Biochemist: The target is a cyclic nucleotide-binding protein from Actinomycetes: MPGGDKRKLTSTLTGYATFADCSKDDVAALVDAGGPFTLPAGWPLVQEGIPADACFVLTEGTALVFHQREQIAELGPGDLIGEMALLGGGQRRATVTSSSRVAGLRVEYDALRTLLSQRSALADAFRAVYDAHSD

The starting design is a 92-residue minibinder: QSYANRPEFTIRKGGKKESLDPGKQPESQFSDDQLEVFDAIDDFFQEAIKEGLLEEYLSNIPLAAKDIQEYLSKKLPDFDVEVKAEIYDLNQ

Co-folded model of the target and the binder:
């Protein structure tokens, strides 16, 4: 059963545009570095100005992005959360909270940094999302 | 300045004690009791979103924890669910 969850996540993530330039082996390594997660609606995944320790890849549900209490975006399946603090190195100005039950992959920053140093296609994918979300 | 982290849940029923830590494990790994509490938390917040209360709860996590605890005590009377929100100081 646990191995089945990770195979499902790998198959699902491989189909997303975010990982289109990544091999199946790259995506499997990402899934192995983390684990599946579920959150209820209304749950903050990242809070503006507060340290974060993990990235999330959504596979189910929706999340809202707030900057200074103003909703500026909605995220859904295939989207990354937490990449700004990972790659930017500084404080970020966005809160991301679930607006439905959400599920996906959670990877802690320590494991993720090691993995991205080893797999350039994954590093490029995360950088592309960061660039698209940056001001 | 200060902030609150995500609420933490301690579930007690039938002499057993469990933590519920949303976001660190998949729903497939929840016990039946954990799932029942999780579903109730989800119901609470889905209604809060419909009522336009999400922003208020995001800006006041201790209020959210208090209201969740009151909701759970009524919705799941056989459970004793402790809801905690830790307060952190923001360093500038």

Where do they meet?

Structural biologist: Mainly along a target strand and loop, from Pro36 to Pro44. A binder loop pairs with the strand, the binder's first helix covers target Pro40 and Trp43, and its second helix reaches target Phe66 and Arg69. These structures are models, so every effect on binding is a prediction, not a measurement.

Biochemist: What does changing the binder's proline 26 to alanine do?

Structural biologist: Predicted affinity is about the same, so the start remains the working design. Either loop residue rests against target Pro36, suggesting the proline ring is dispensable.

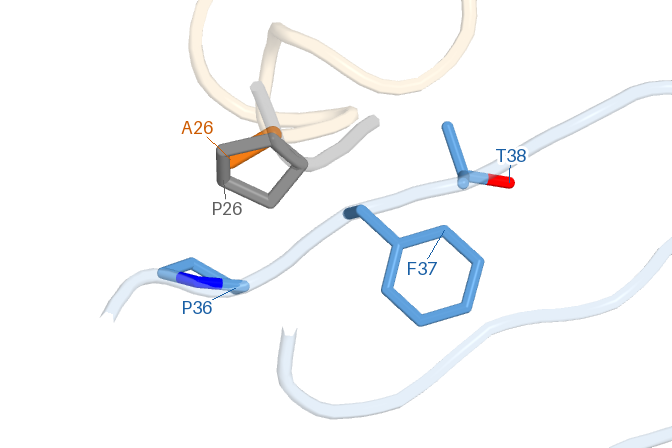
Proline 26 to alanine, with the old side chain gray, the new one orange, and target Pro36, Phe37 and Thr38 blue. Throughout, dashed lines are the polar contacts of just the one model drawn; some don't hold up in repeat predictions, and the text doesn't count them.

Biochemist: And proline 7 to arginine, phenylalanine 45 to histidine, isoleucine 49 to valine and serine 59 to methionine?

Structural biologist: This mutant has lower predicted affinity and is dropped. Arg7 and His45 still meet target Trp43, but the shorter Val49 loses target Ser99, and Met59 touches target Arg69 without serine's hydrogen bond. Either loss could contribute.

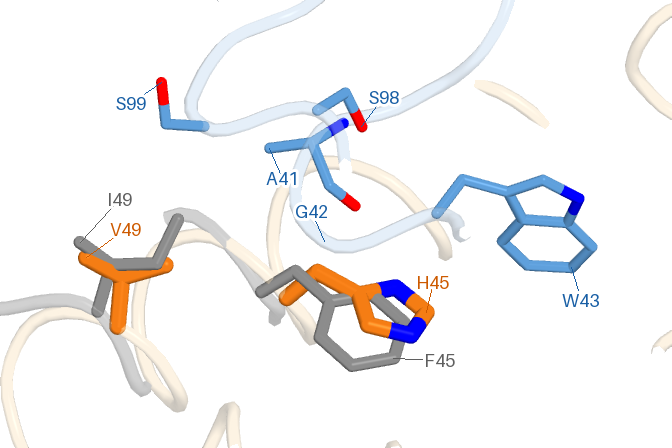
Phenylalanine 45 to histidine and isoleucine 49 to valine, near target Ala41, Trp43 and Ser99.

Biochemist: What about serine 2 to arginine?

Structural biologist: Predicted affinity hardly moves, and serine stays. Neither side chain on this first strand makes lasting contact with the target.

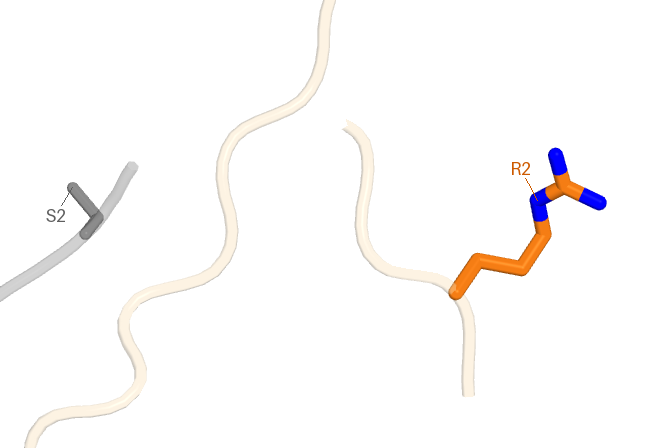
Serine 2 to arginine, with the old binder overlaid on the new pose and no target residue nearby.

Biochemist: Glutamate 55 to phenylalanine?

Structural biologist: Predicted affinity is higher, and this becomes the working design. On the second helix, glutamate touches only target Arg69. The ring keeps that contact and adds target Phe66, so aromatic packing probably helps. Binder Leu58 meanwhile leaves Phe66 and gains a backbone hydrogen bond with target Gln47.

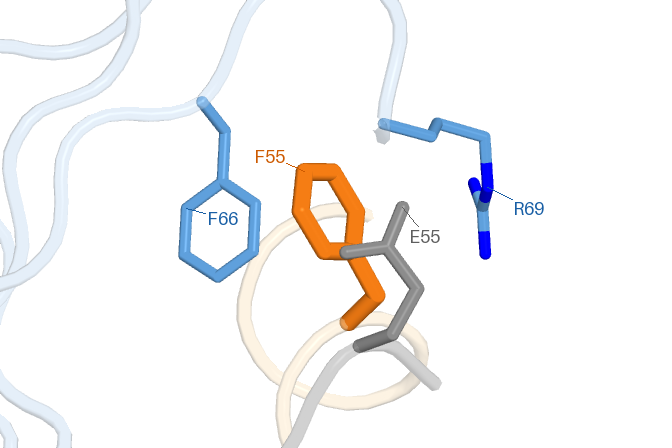
Glutamate 55 to phenylalanine, beside target Phe66 and Arg69.

Biochemist: How about phenylalanine 9 to histidine, glycine 23 to tyrosine, phenylalanine 45 to leucine and leucine 54 to tyrosine?

Structural biologist: Predicted affinity is far lower, so none is kept. The mutant cannot be placed reliably, leaving only the old contacts as clues. Phe9 and Phe45 cover target Trp43, Leu54 meets target Gly42 and Phe66, and Gly23 pairs with the backbone of target Thr38. Tyrosine might crowd that pairing, but any of these changes could be responsible.

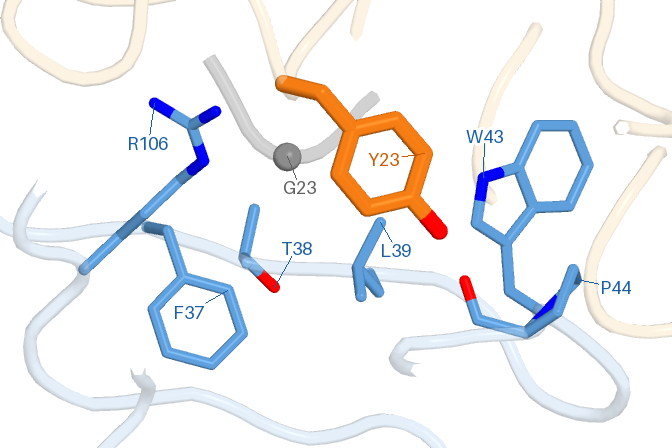
Glycine 23 to tyrosine, laid onto the earlier pose near target Thr38, Leu39 and Trp43.

Biochemist: And glutamate 27 to glutamine, isoleucine 41 to phenylalanine, glutamine 46 to histidine and leucine 58 to serine?

Structural biologist: They give much lower predicted affinity and are discarded. Gln27 trades a salt bridge to target Arg101 for a hydrogen bond, and the small, polar Ser58 loses target Pro44. His46 has no stable partner. Phe41 reaches target Trp43, but binder Arg6 and Phe9 come off it. The cost may be shared.

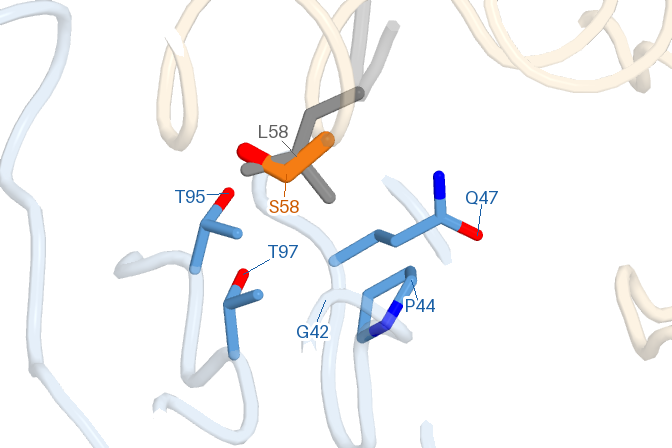
Leucine 58 to serine, with target Pro44, Gln47 and Thr97.

Biochemist: What happens with leucine 54 to threonine?

Structural biologist: Predicted affinity is lower, so leucine stays. From the second helix it lies against target Gly42 and Phe66. Threonine holds neither, probably being too short and polar for that patch.

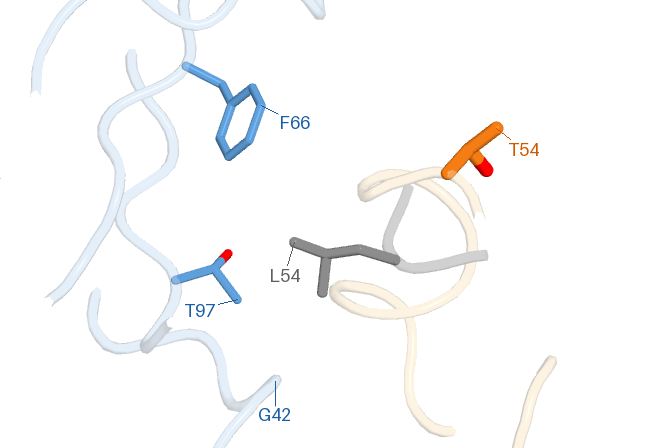
Leucine 54 to threonine, facing target Gly42, Phe66 and Thr97.

Biochemist: Glycine 23 to serine, glutamine 29 to alanine, phenylalanine 38 to glutamine and aspartate 42 to glutamate?

Structural biologist: Far lower predicted affinity rules this mutant out, and its position on the target is uncertain. In the working design, Phe38 spans target Thr38, Leu39, Pro40 and Arg101, while Asp42 bonds to the backbone of target Ala41. Losing the ring is a plausible cause, though Gly23 is also replaced again.

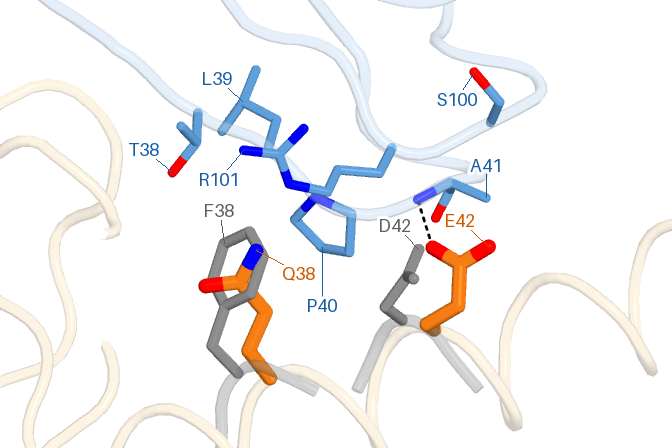
Aspartate 42 to glutamate and phenylalanine 38 to glutamine, near target Thr38, Pro40, Ala41 and Arg101.

Biochemist: What about serine 2 to arginine, aspartate 42 to asparagine, phenylalanine 45 to glutamine and glutamine 46 to leucine?

Structural biologist: Together they give higher predicted affinity, and all enter the working design. On the first helix, Asn42 preserves the bond to target Ala41, Gln45 gives up aromatic packing but bonds to the backbone of target Gly42, and Leu46 settles on Ala41, which glutamine only grazed. Arg2 contacts nothing and was neutral alone, so the helix changes probably matter, though none is isolated.

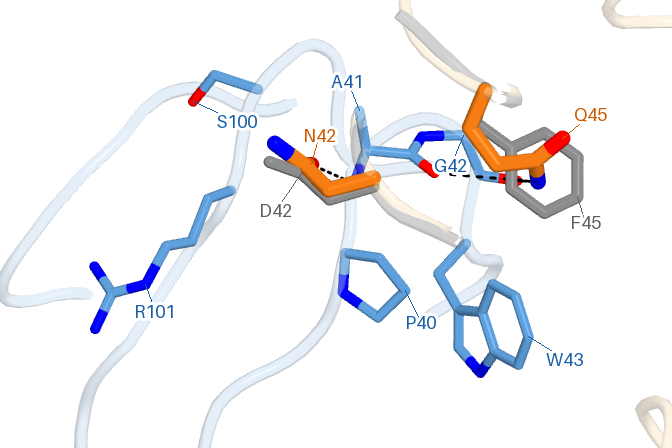
Aspartate 42 to asparagine and phenylalanine 45 to glutamine, along target Pro40 to Trp43.

Biochemist: And glutamine 29 to glutamate?

Structural biologist: Predicted affinity is essentially unchanged, and glutamine remains. It only brushes the target's N-terminus. Glutamate puts a negative charge near target Asp5, apparently at little cost in this loop.

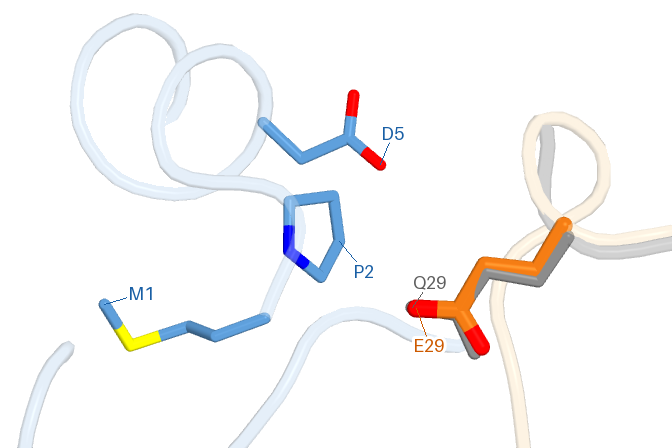
Glutamine 29 to glutamate, near target Met1, Pro2 and Asp5.

Biochemist: Isoleucine 68 to leucine?

Structural biologist: With similar predicted affinity, it is not adopted. Neither residue on the third helix consistently reaches the target.

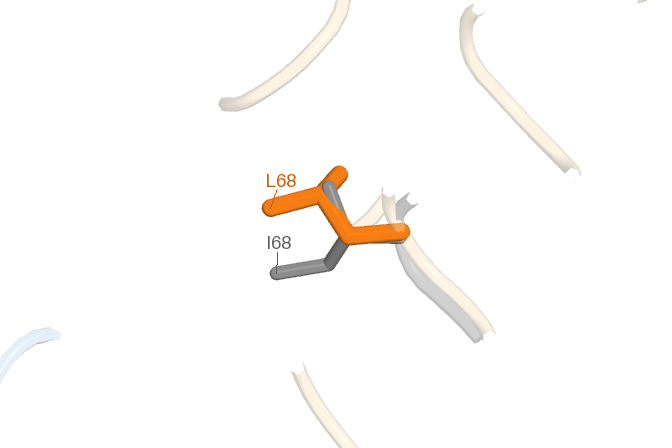
Isoleucine 68 to leucine, with no target residue close enough to draw.

Biochemist: What does leucine 54 to threonine do in this working design?

Structural biologist: Again predicted affinity is lower, and leucine is retained. Packing on target Gly42, Phe66 and Thr97 disappears, and new salt bridges elsewhere, including binder Glu56 to target Arg69, evidently fail to compensate.

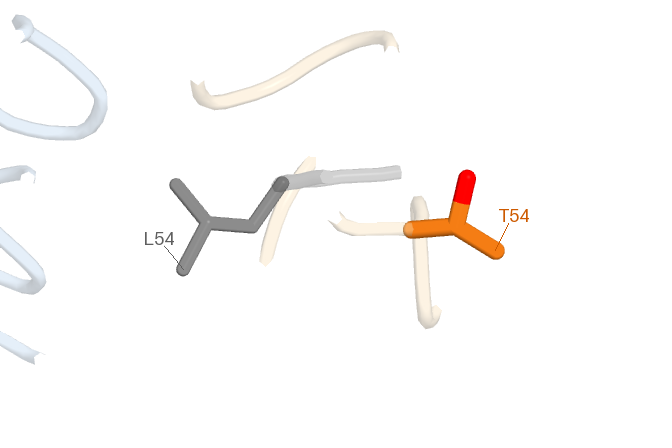
Leucine 54 to threonine, with the old binder overlaid on the new pose and no target residue in range.

Biochemist: And arginine 6 to valine, leucine 54 to phenylalanine and phenylalanine 55 to glutamate?

Structural biologist: Predicted affinity comes out lower, so the working design stands. Phe54 keeps leucine's partners, but Val6 loses the hydrogen bond to target Pro44's backbone, and Glu55 loses target Phe66. Reversing the earlier gain at 55 likely contributes.

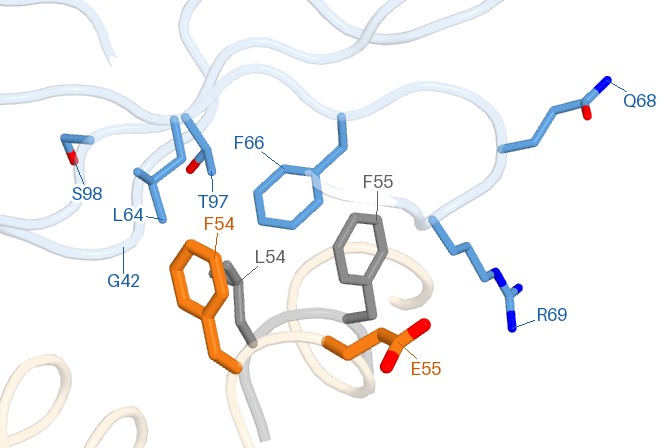
Leucine 54 to phenylalanine and phenylalanine 55 to glutamate, with target Gly42, Phe66, Arg69 and Thr97.

Biochemist: Phenylalanine 55 to tryptophan?

Structural biologist: Predicted affinity holds level, and phenylalanine stays. Tryptophan keeps target Phe66 and Arg69 and adds target Gln68, but the smaller ring seems sufficient.

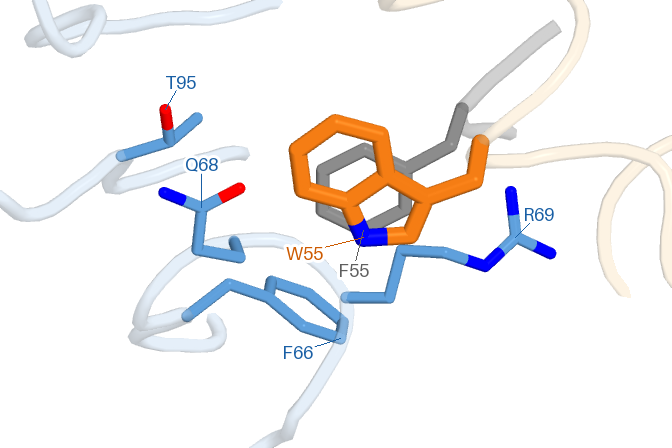
Phenylalanine 55 to tryptophan, beside target Phe66, Gln68 and Arg69.

Biochemist: How about proline 22 to arginine, glutamine 25 to glutamate and proline 26 to isoleucine?

Structural biologist: This mutant is much lower in predicted affinity and is set aside. Pro22 sits on target Pro40 and Trp43, whereas arginine merely skims Trp43. Binder residues 23 and 25 lose their backbone bonds to target Thr38, although Ile26 still touches target Pro36. The loop appears to peel off the strand.

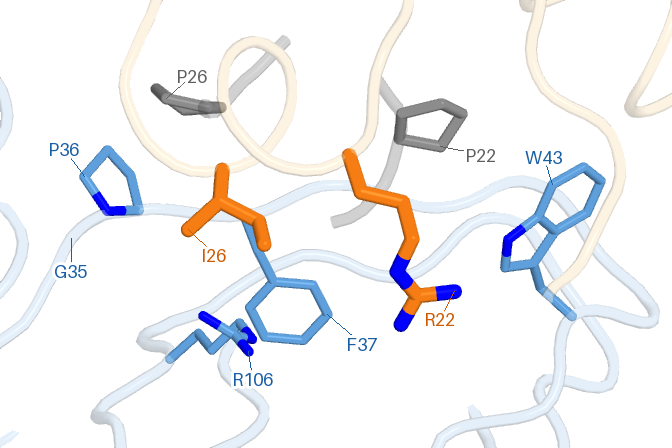
Proline 22 to arginine and proline 26 to isoleucine, with the old binder overlaid on the new pose near target Pro36, Phe37 and Trp43.

Biochemist: And proline 26 to glycine, isoleucine 68 to leucine and valine 81 to isoleucine?

Structural biologist: Predicted affinity is higher, and all join the working design. Gly26 replaces packing on target Pro36 with a hydrogen bond between their backbones. Leu68 only grazes target Trp43, and Ile81 makes no stable contact. Glycine has the backbone NH that proline lacks, but so does alanine, which brought no gain, so flexibility may matter too. Its contribution is not isolated.

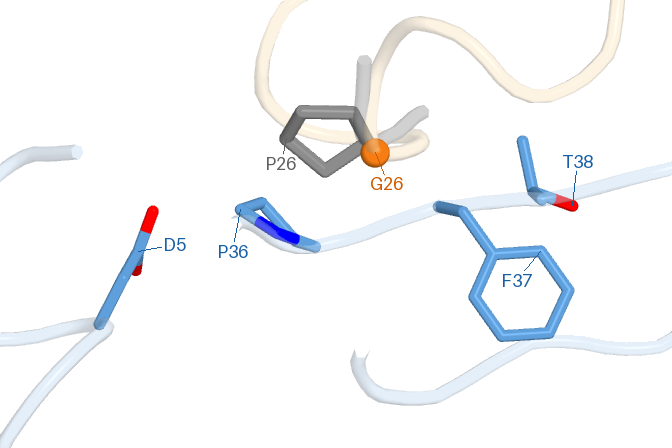
Proline 26 to glycine, near target Asp5, Pro36, Phe37 and Thr38.

Biochemist: Tyrosine 3 to lysine?

Structural biologist: There is little difference in predicted affinity, so tyrosine stays. Lysine loses the first strand's contact with target Ile50, which therefore seems to add little.

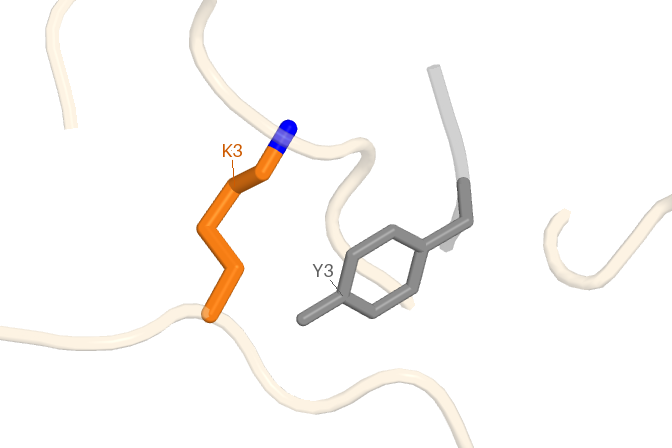
Tyrosine 3 to lysine, with the old binder overlaid on the new pose and no target residue nearby.

Biochemist: Which design is best overall?

Structural biologist: The one carrying Arg2, Gly26, Asn42, Gln45, Leu46, Phe55, Leu68 and Ile81. Its interface is confidently modeled, and its predicted affinity is far higher than the start's: QRYANRPEFTIRKGGKKESLDPGKQGESQFSDDQLEVFDAINDFQLEAIKEGLLFEYLSNIPLAAKDLQEYLSKKLPDFDIEVKAEIYDLNQ

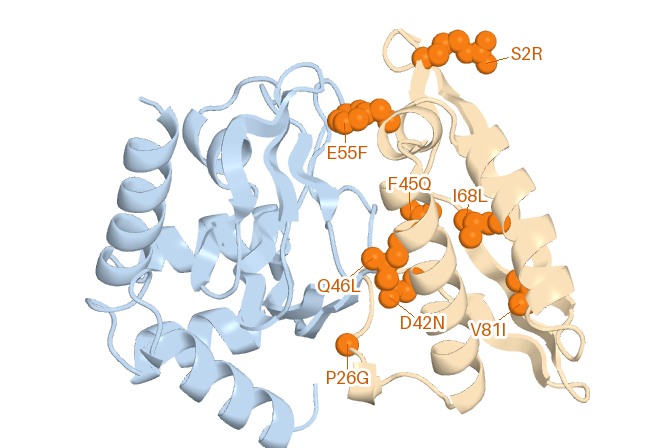
The final complex, with the target pale blue, the binder pale orange and changed side chains as orange spheres.

Biochemist: So what does this target want from a binder?

Structural biologist: The predictions favor a loop that pairs with the backbone of target Pro36 and Thr38, here with glycines at binder positions 23 and 26. Around target Pro40 and Trp43, they favor nonpolar cover from binder Phe9, Pro22, Phe38 and Ile41. Amides at binder 42 and 45 suit the backbone of target Ala41 and Gly42, with aliphatic side chains at 46 and 49 alongside. Those preferences rest on grouped changes.

The clearest evidence is at target Phe66, where the predictions favor a sizable hydrophobic residue at binder 54 and an aromatic ring at 55. They argue against threonine at 54 or glutamate at 55 and, less certainly, against polar replacements at 38 and 58 or changes that disturb the loop's backbone pairing.